How do you grip a helical surface where greasy and aromatic side chains lie among polar and charged ones? A binder has to cover the former without leaving the latter buried and unpartnered. Our example is a bacterial DUF3644 domain-containing protein.

Here is the target: MEEKSIDFVNKLIGKSTEAFIMGLEIYNKPTIKYRVEGFSFFICNAWELMLKAHIIKLKGENAIYYKDSEIG

And here is the starting binder, a three-helix miniprotein of 87 residues: MSKKEKLKKKYKEDLKEYKELLKNPIKSGDPEEDKIMIEILKDIIEFYENMLNGNSEFKMSKDKMIKIFNKMVKLLKMYKEKLEKKQ

In silico complex, binder last:
């Protein structure tokens, strides 16, 4: 385990939290023209950041890339 | 062509990856973390399916989304605490 990983995970947690909050705020707006697209964008970003932190925690101790990356 | 189409293609690819992760879950060595991750993964897959379906009916409620968020934060804090103990 490295101290650089702690910094990186903390950064991802912060960004994920901010993105999720933004998504929820948009979700609460009843008449936004692109409401679904808006909150979906932020929720997906928050989730992707969380998942990235999770994978890096597990794979960063052994490997950076988790999935089979035959997909370009 | 449009940024909408590119984003939808990205989400479709992500959904496929998340379904594969659910079939072959990553084992962290902590069963509680693994359980929480599986729960989040199921909920996120539902979220992506509703988002990509194009229906006006979005099945995932605000309360459910908040619960997903709390699980995500809990999981990330567990990771942070484990990493900090190594200092």
């Amino acid at each position: 385990m490295e101290e650089k990983s702690i910094d990186f995970v903390n950064k991802l947690i912060g960004k994920s939290t901010e993105a999720f909050i933004m998504g929820l705020e948009i979700y609460n707006k009843p008449t936004i023209k692109y409401r679904v697209e808006g909150f979906s964008f932020f929720i997906c970003n928050a989730w992707e950041l969380m998942l990235k932190a999770h994978i890096i925690k597990l794979k960063g101790e052994n490997a950076i890339y988790y999935k089979d990356s035959e997909i370009g | 062509m449009s940024k909408k189409e590119k984003l939808k293609k990205k989400y479709k690819e992500d959904l496929k990856e998340y379904k594969e992760l659910l079939k072959n879950p990553i084992k962290s060595g902590d069963p509680e973390e693994d359980k929480i991750m599986i729960e989040i993964l199921k909920d996120i897959i539902e979220f992506y399916e509703n988002m990509l379906n194009g229906n006006s009916e979005f099945k995932m409620s605000k309360d459910k989304m908040i619960k997903i968020f709390n699980k995500m934060v809990k999981l990330l804090k567990m990771y942070k605490e484990k990493l900090e103990k190594k200092q």

All the structures are computed, and each effect comes from comparing predicted interfaces, so nothing here is measured. Each candidate is judged against the parent, the best design so far. Mutations are always in the binder, and whenever I describe a contact, the binder residue comes first and its target partner second.

We begin with I26V+K62L. The binder's Ile26, in a loop, rests on the target's Leu58, while Lys62 on helix 3 lies against Tyr27 and hydrogen-bonds to Asn28. The candidate ranks far worse, with no reliable pose. Leucine cannot make that side-chain hydrogen bond and valine has less reach, so either could be responsible.

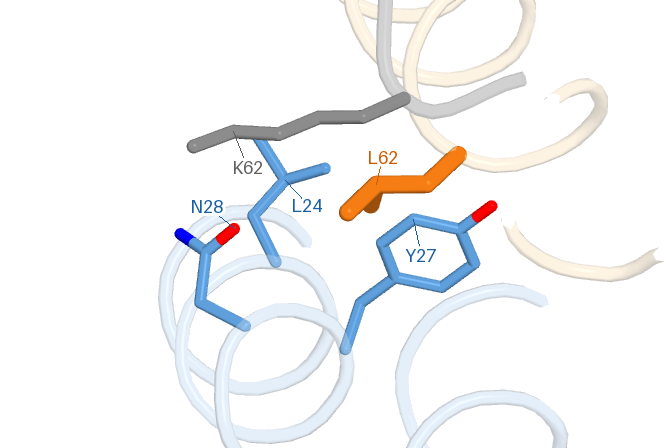
K62L laid onto the parent's pose, with the old side chain gray, the new one orange, and the target's Leu24, Tyr27 and Asn28 blue. Here and below, any dashes link polar atoms that lie close in one sampled model; some don't hold up in repeat predictions, and the text doesn't count them.

Next is K10R+F47T. Lys10 on helix 1 forms a salt bridge with the target's Glu48, and Phe47 on helix 2 covers Phe39, Ser40, Ile43 and Cys44. This ranks lower, and its placement is uncertain. Threonine is probably too small and polar for that patch, though the arginine may contribute.

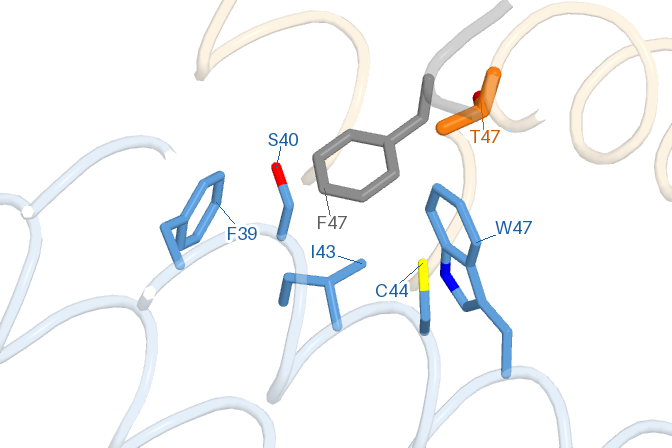
F47T beside the target's Phe39, Ser40, Ile43, Cys44 and Trp47.

In D14G+L41A, Asp14 on helix 1 starts near the like charge of the target's Glu48, and Leu41 on helix 2 touches Trp47. The ranking holds about level, so the parent stays. Neither small replacement keeps a steady contact. Perhaps relief from repulsion offsets lost packing, or neither matters much.

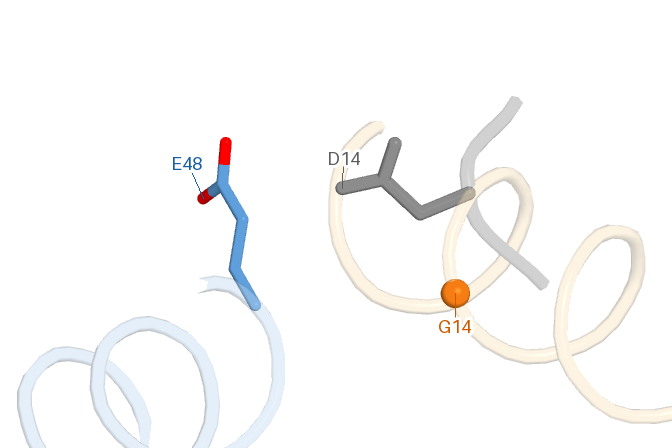
D14G near the target's Glu48.

Now consider F47W+F69L. The binder's Phe47 covers the patch around the target's Ile43, and Phe69 on helix 3 meets Thr17 and Phe20. The pair ranks worse, without a trustworthy pose. Tryptophan may crowd one site, or leucine may underfill the other.

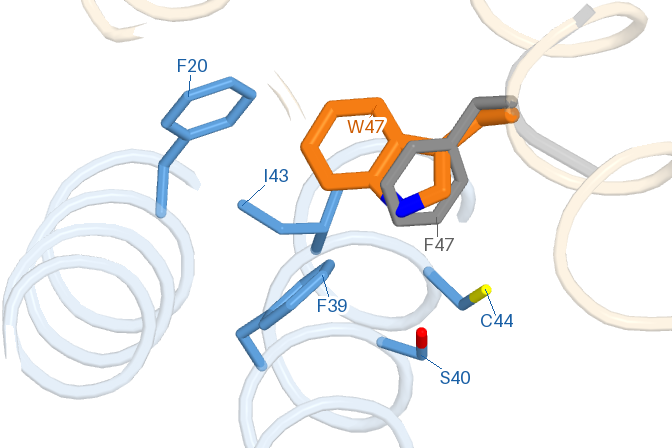
F47W laid onto the parent's pose, with the target's Phe20, Phe39, Ser40, Ile43 and Cys44.

With M65E+K86T we stay on helix 3, where Met65 nestles among the target's Leu24, Tyr27 and Ile43, and Lys86 only grazes Met1. The candidate ranks lower and cannot be placed with confidence. The likelier cost is putting a carboxylate among hydrophobic side chains.

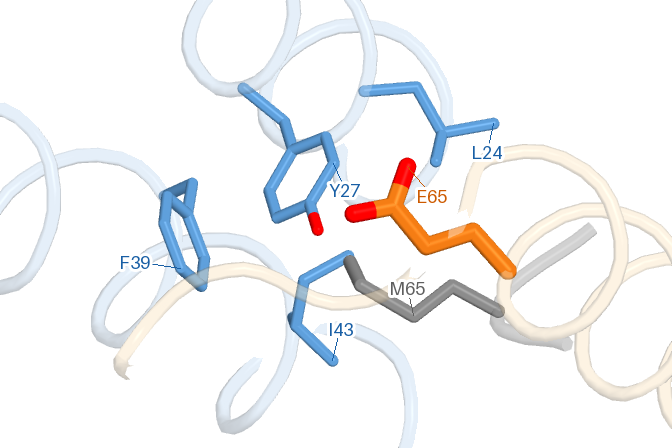
M65E laid onto the parent's pose, with the target's Leu24, Tyr27, Phe39 and Ile43.

E17R+I44M changes Glu17 on helix 1, which has no steady partner, and Ile44 on helix 2, which leans on the target's Trp47. It ranks better and becomes the parent. Arg17 also lacks a partner, but Met44 reaches both Trp47 and Leu51. A flexible, unbranched chain may fit the indole more comfortably.

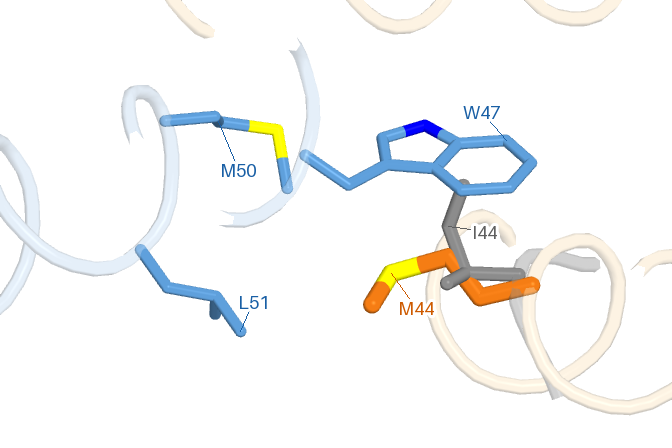
I44M with the target's Trp47, Met50 and Leu51.

Then comes K10R+S61W. Lys10 pairs with the target's Glu48, and Ser61, in the loop before helix 3, brushes Tyr27. The result ranks far lower. Arg10 gives up the salt bridge and merely skims Phe41, while Trp61 finds no lasting contact. Keeping the charge may not be enough, although the bulky loop residue is also suspect.

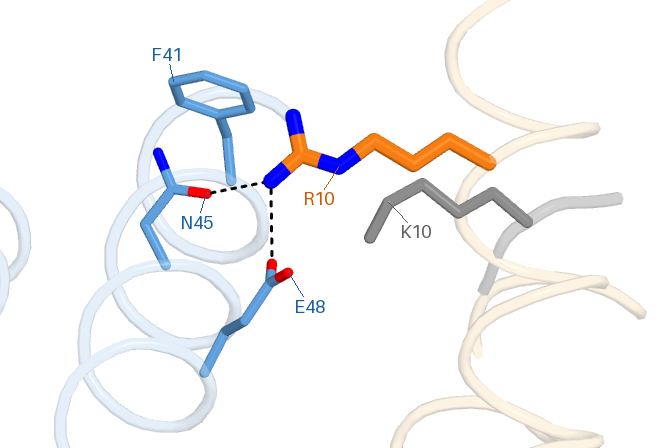
K10R with the target's Phe41, Asn45 and Glu48.

Take M65L+K82E, both on helix 3. Met65 now touches the target's Ile43, and Lys82 lies against Lys57, positive beside positive. This one ranks higher, and we carry both mutations forward. Leu65 settles on Tyr27, and Glu82 forms a salt bridge with Lys57. Turning repulsion into attraction is a plausible reason, though the leucine may share the credit.

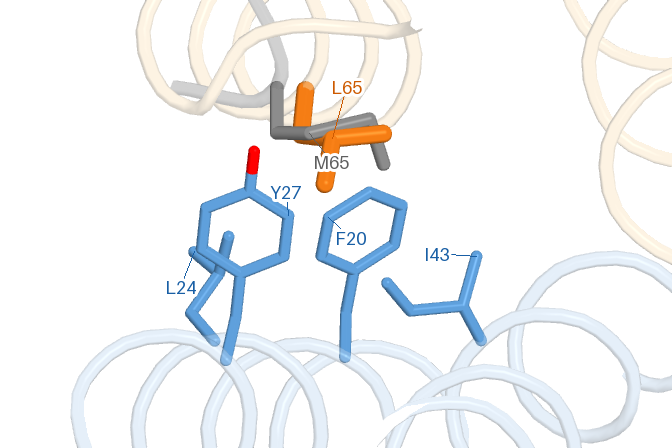
M65L with the target's Phe20, Leu24, Tyr27 and Ile43.

In Y11F+L41I, Tyr11 on helix 1 starts against the target's Cys44, and Leu41 against Trp47. The candidate ranks far worse. Phe11 keeps Cys44 and adds Ser40, Ile41 keeps Trp47, and the binder's Tyr48 slips off Trp47. These contacts do not explain so large a drop.

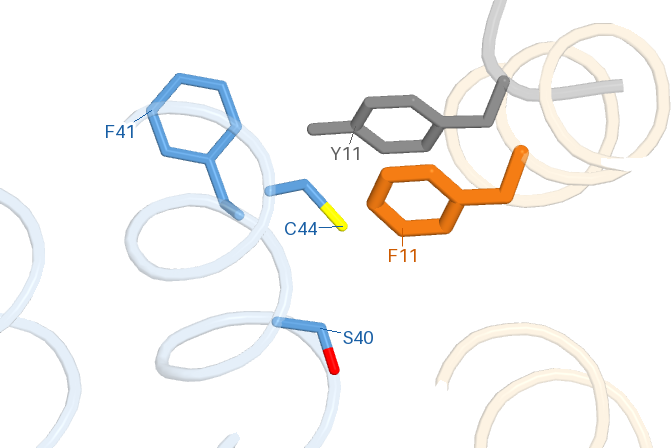
Y11F with the target's Ser40, Phe41 and Cys44.

We turn to N50D+Y79F. Asn50 on helix 2 has no steady target contact, whereas Tyr79 on helix 3 lies along His54 and Lys57 and hydrogen-bonds to the histidine. The pair ranks better and gives us a new parent. Asp50 remains unengaged, Phe79 keeps the packing, and the binder's Glu33 now hydrogen-bonds to His54. Removing the hydroxyl may free the histidine for that partner.

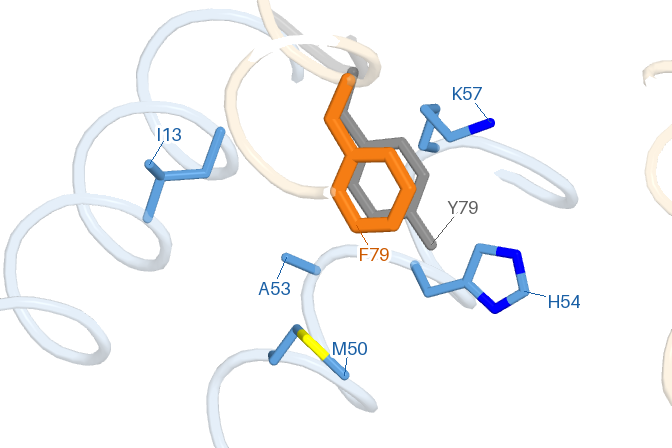
Y79F with the target's Ile13, Met50, His54 and Lys57.

K10F+Y11E alters neighbors on helix 1: Lys10, paired with the target's Glu48, and Tyr11, resting on Cys44. It ranks worse. Neither newcomer holds a contact, and Tyr48 again leaves the target's Trp47. Losing both a charge pair and an aromatic cover probably loosens this edge.

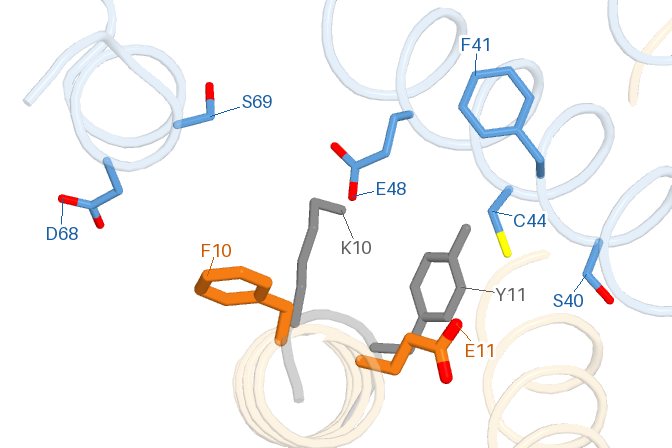
Y11E and K10F with the target's Ser40, Phe41, Cys44 and Glu48.

Next, M72A+F79Y. On helix 3, Met72 spans the target's Phe20, Ala46 and Met50, while Phe79 lies along His54 and Lys57. This ranks lower. Ala72 reaches only Met50, and Tyr79 reclaims the His54 hydrogen bond as Glu33 loses it. A gap left by alanine and the exchange of partners could both count.

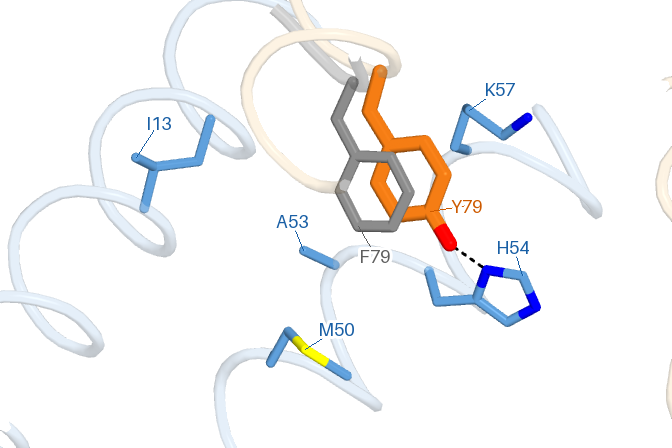
F79Y with the target's Ile13, Met50, His54 and Lys57.

For M44L+S61K, recall that Met44 sits on the target's Trp47 and Ser61 just brushes Tyr27. The candidate ranks far lower. Leu44 still touches Trp47, Lys61 has no steady partner, and elsewhere Met37 loses Met50 and Leu65 loses Ile43. Branching may fit poorly beside the indole, or the loop may need its serine.

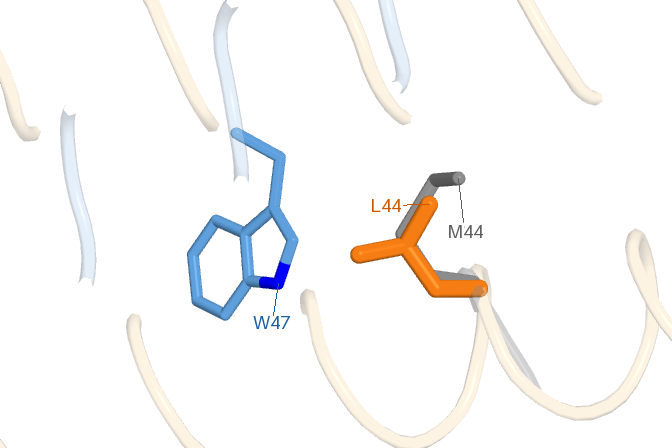
M44L with the target's Trp47, the parent laid onto the new pose.

Now I36L+F79I. Ile36 on helix 2 makes no steady contact, and Phe79 rests against the target's His54 and Lys57. This ranks higher and takes over as parent. Leu36 stays out of contact, while Ile79 keeps both partners and adds Ile13. The binder's Phe47 and Ile68 move onto the target's Trp47 as Tyr18 and Met37 leave it, so a compact side chain may let the helices reseat.

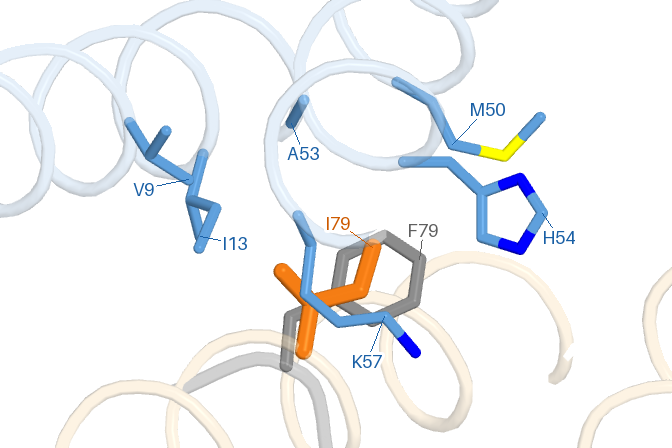
F79I with the target's Val9, Ile13, His54 and Lys57.

In I26Y+L76Y, Ile26 by now only skims the target's Ile55 and Leu58, and Leu76 on helix 3 meets Ile13 and Met50. The ranking is essentially unchanged, and we keep the parent. Tyr26 lies more fully on its partners and Tyr76 adds a hydrogen bond to Ser16, but Phe69 loses Leu24 and Met72 loses Ala46. Gains and losses may cancel.

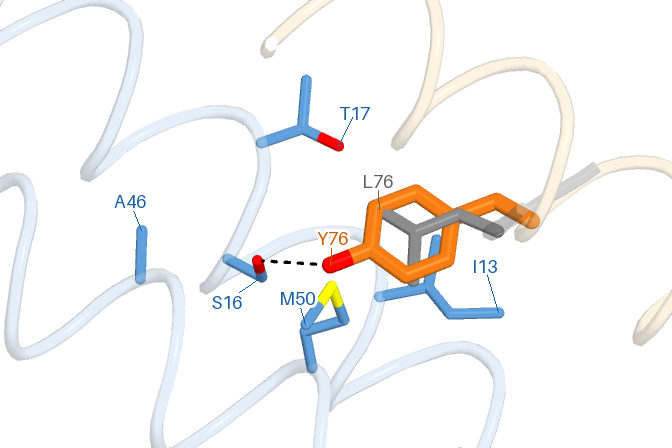
L76Y with the target's Ile13, Ser16, Thr17 and Met50.

Consider E33D+L65F. The binder's Glu33, on helix 2, hydrogen-bonds to the target's His54 and pairs with Lys57, while Leu65 touches Tyr27. The pair ranks far worse. Asp33 keeps the salt bridge but not the hydrogen bond. Phe65 spreads across Leu24, Tyr27, Phe39 and Ile43, yet Phe47 and Ile68 lose Trp47. The acid may be too short, or the ring may wedge its neighbors away.

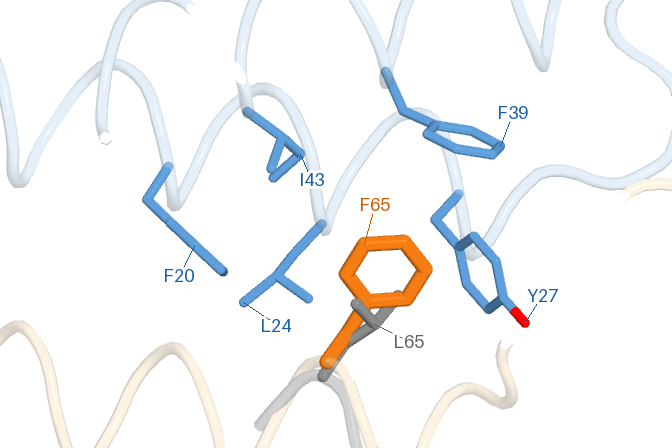
L65F with the target's Phe20, Leu24, Tyr27, Phe39 and Ile43.

Y48V+M72T replaces Tyr48 on helix 2, which covers the target's Cys44 and Trp47, and Met72, which spans Phe20, Ala46 and Met50. It ranks lower. Val48 hardly reaches Cys44, Thr72 keeps Phe20 and hydrogen-bonds to Trp47, and Arg17 replaces Lys10 in the salt bridge to Glu48. New polar contacts apparently fail to repay the lost packing.

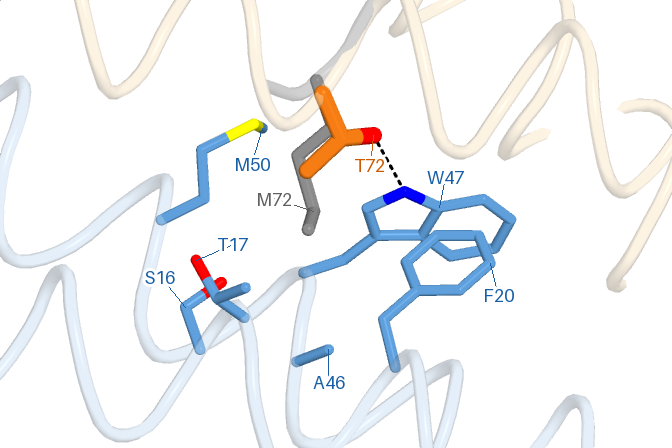
M72T with the target's Phe20, Ala46, Trp47 and Met50.

In Y18A+F69R, Tyr18 on helix 1 starts on the target's Leu51, and Phe69 lies across Thr17, Phe20, Ile21 and Leu24. The candidate ranks far worse. Ala18 loses contact, and Arg69 retains only Phe20 and Leu24. A charge on this greasy patch is probably costly, as may be the loss of either ring.

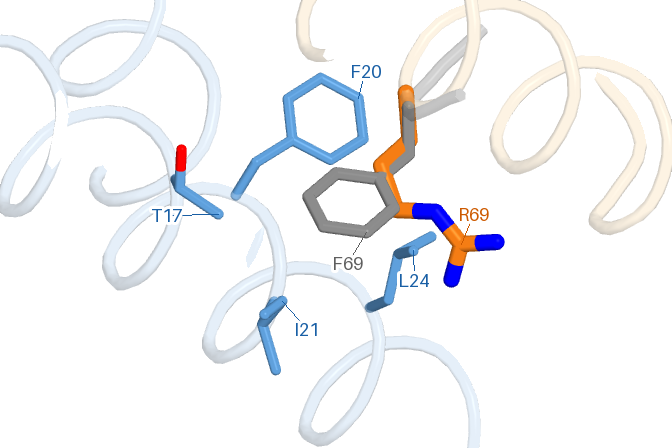
F69R with the target's Thr17, Phe20, Ile21 and Leu24.

The best design, then, carries E17R+I44M, M65L+K82E, N50D+Y79F and I36L+F79I, leaving isoleucine at position 79. It ranks far better than the start, with a confidently predicted interface.

Its sequence is: MSKKEKLKKKYKEDLKRYKELLKNPIKSGDPEEDKLMIEILKDMIEFYEDMLNGNSEFKMSKDKLIKIFNKMVKLLKMIKEELEKKQ

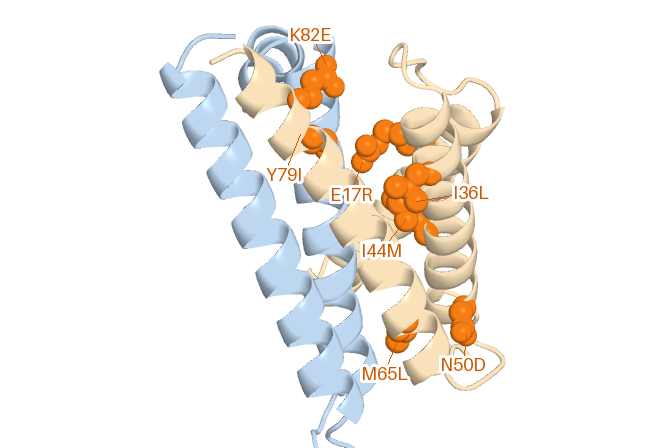
The final complex, with the target pale blue, the binder pale orange, and side chains that differ from the start as orange spheres.

So what does this target want? Because mutations came in pairs, each preference is an inference. The predictions favor a continuous hydrophobic center: the binder's Met44, Phe47 and Tyr48 around the target's Trp47, and its Phe69 and Met72 around the target's Phe20. They favor a medium aliphatic side chain at binder position 65, against Tyr27, and a compact one at 79, against Ile13, His54 and Lys57.

At the rim, they favor well-placed polar partners: the binder's Lys10 for the target's Glu48, Lys62 for Asn28, Glu33 for His54 and Lys57, and Glu82 for Lys57. The binder's Tyr11, Tyr18 and Ser61 are also best left alone on this evidence.

What the predictions disfavor is charge at binder positions 65 and 69, and small side chains at 47, 48 and 72. Be wary, too, of extra bulk at 47, 61 and 65, and of swaps that merely look conservative. Here, touching more of the target does not reliably improve predicted binding.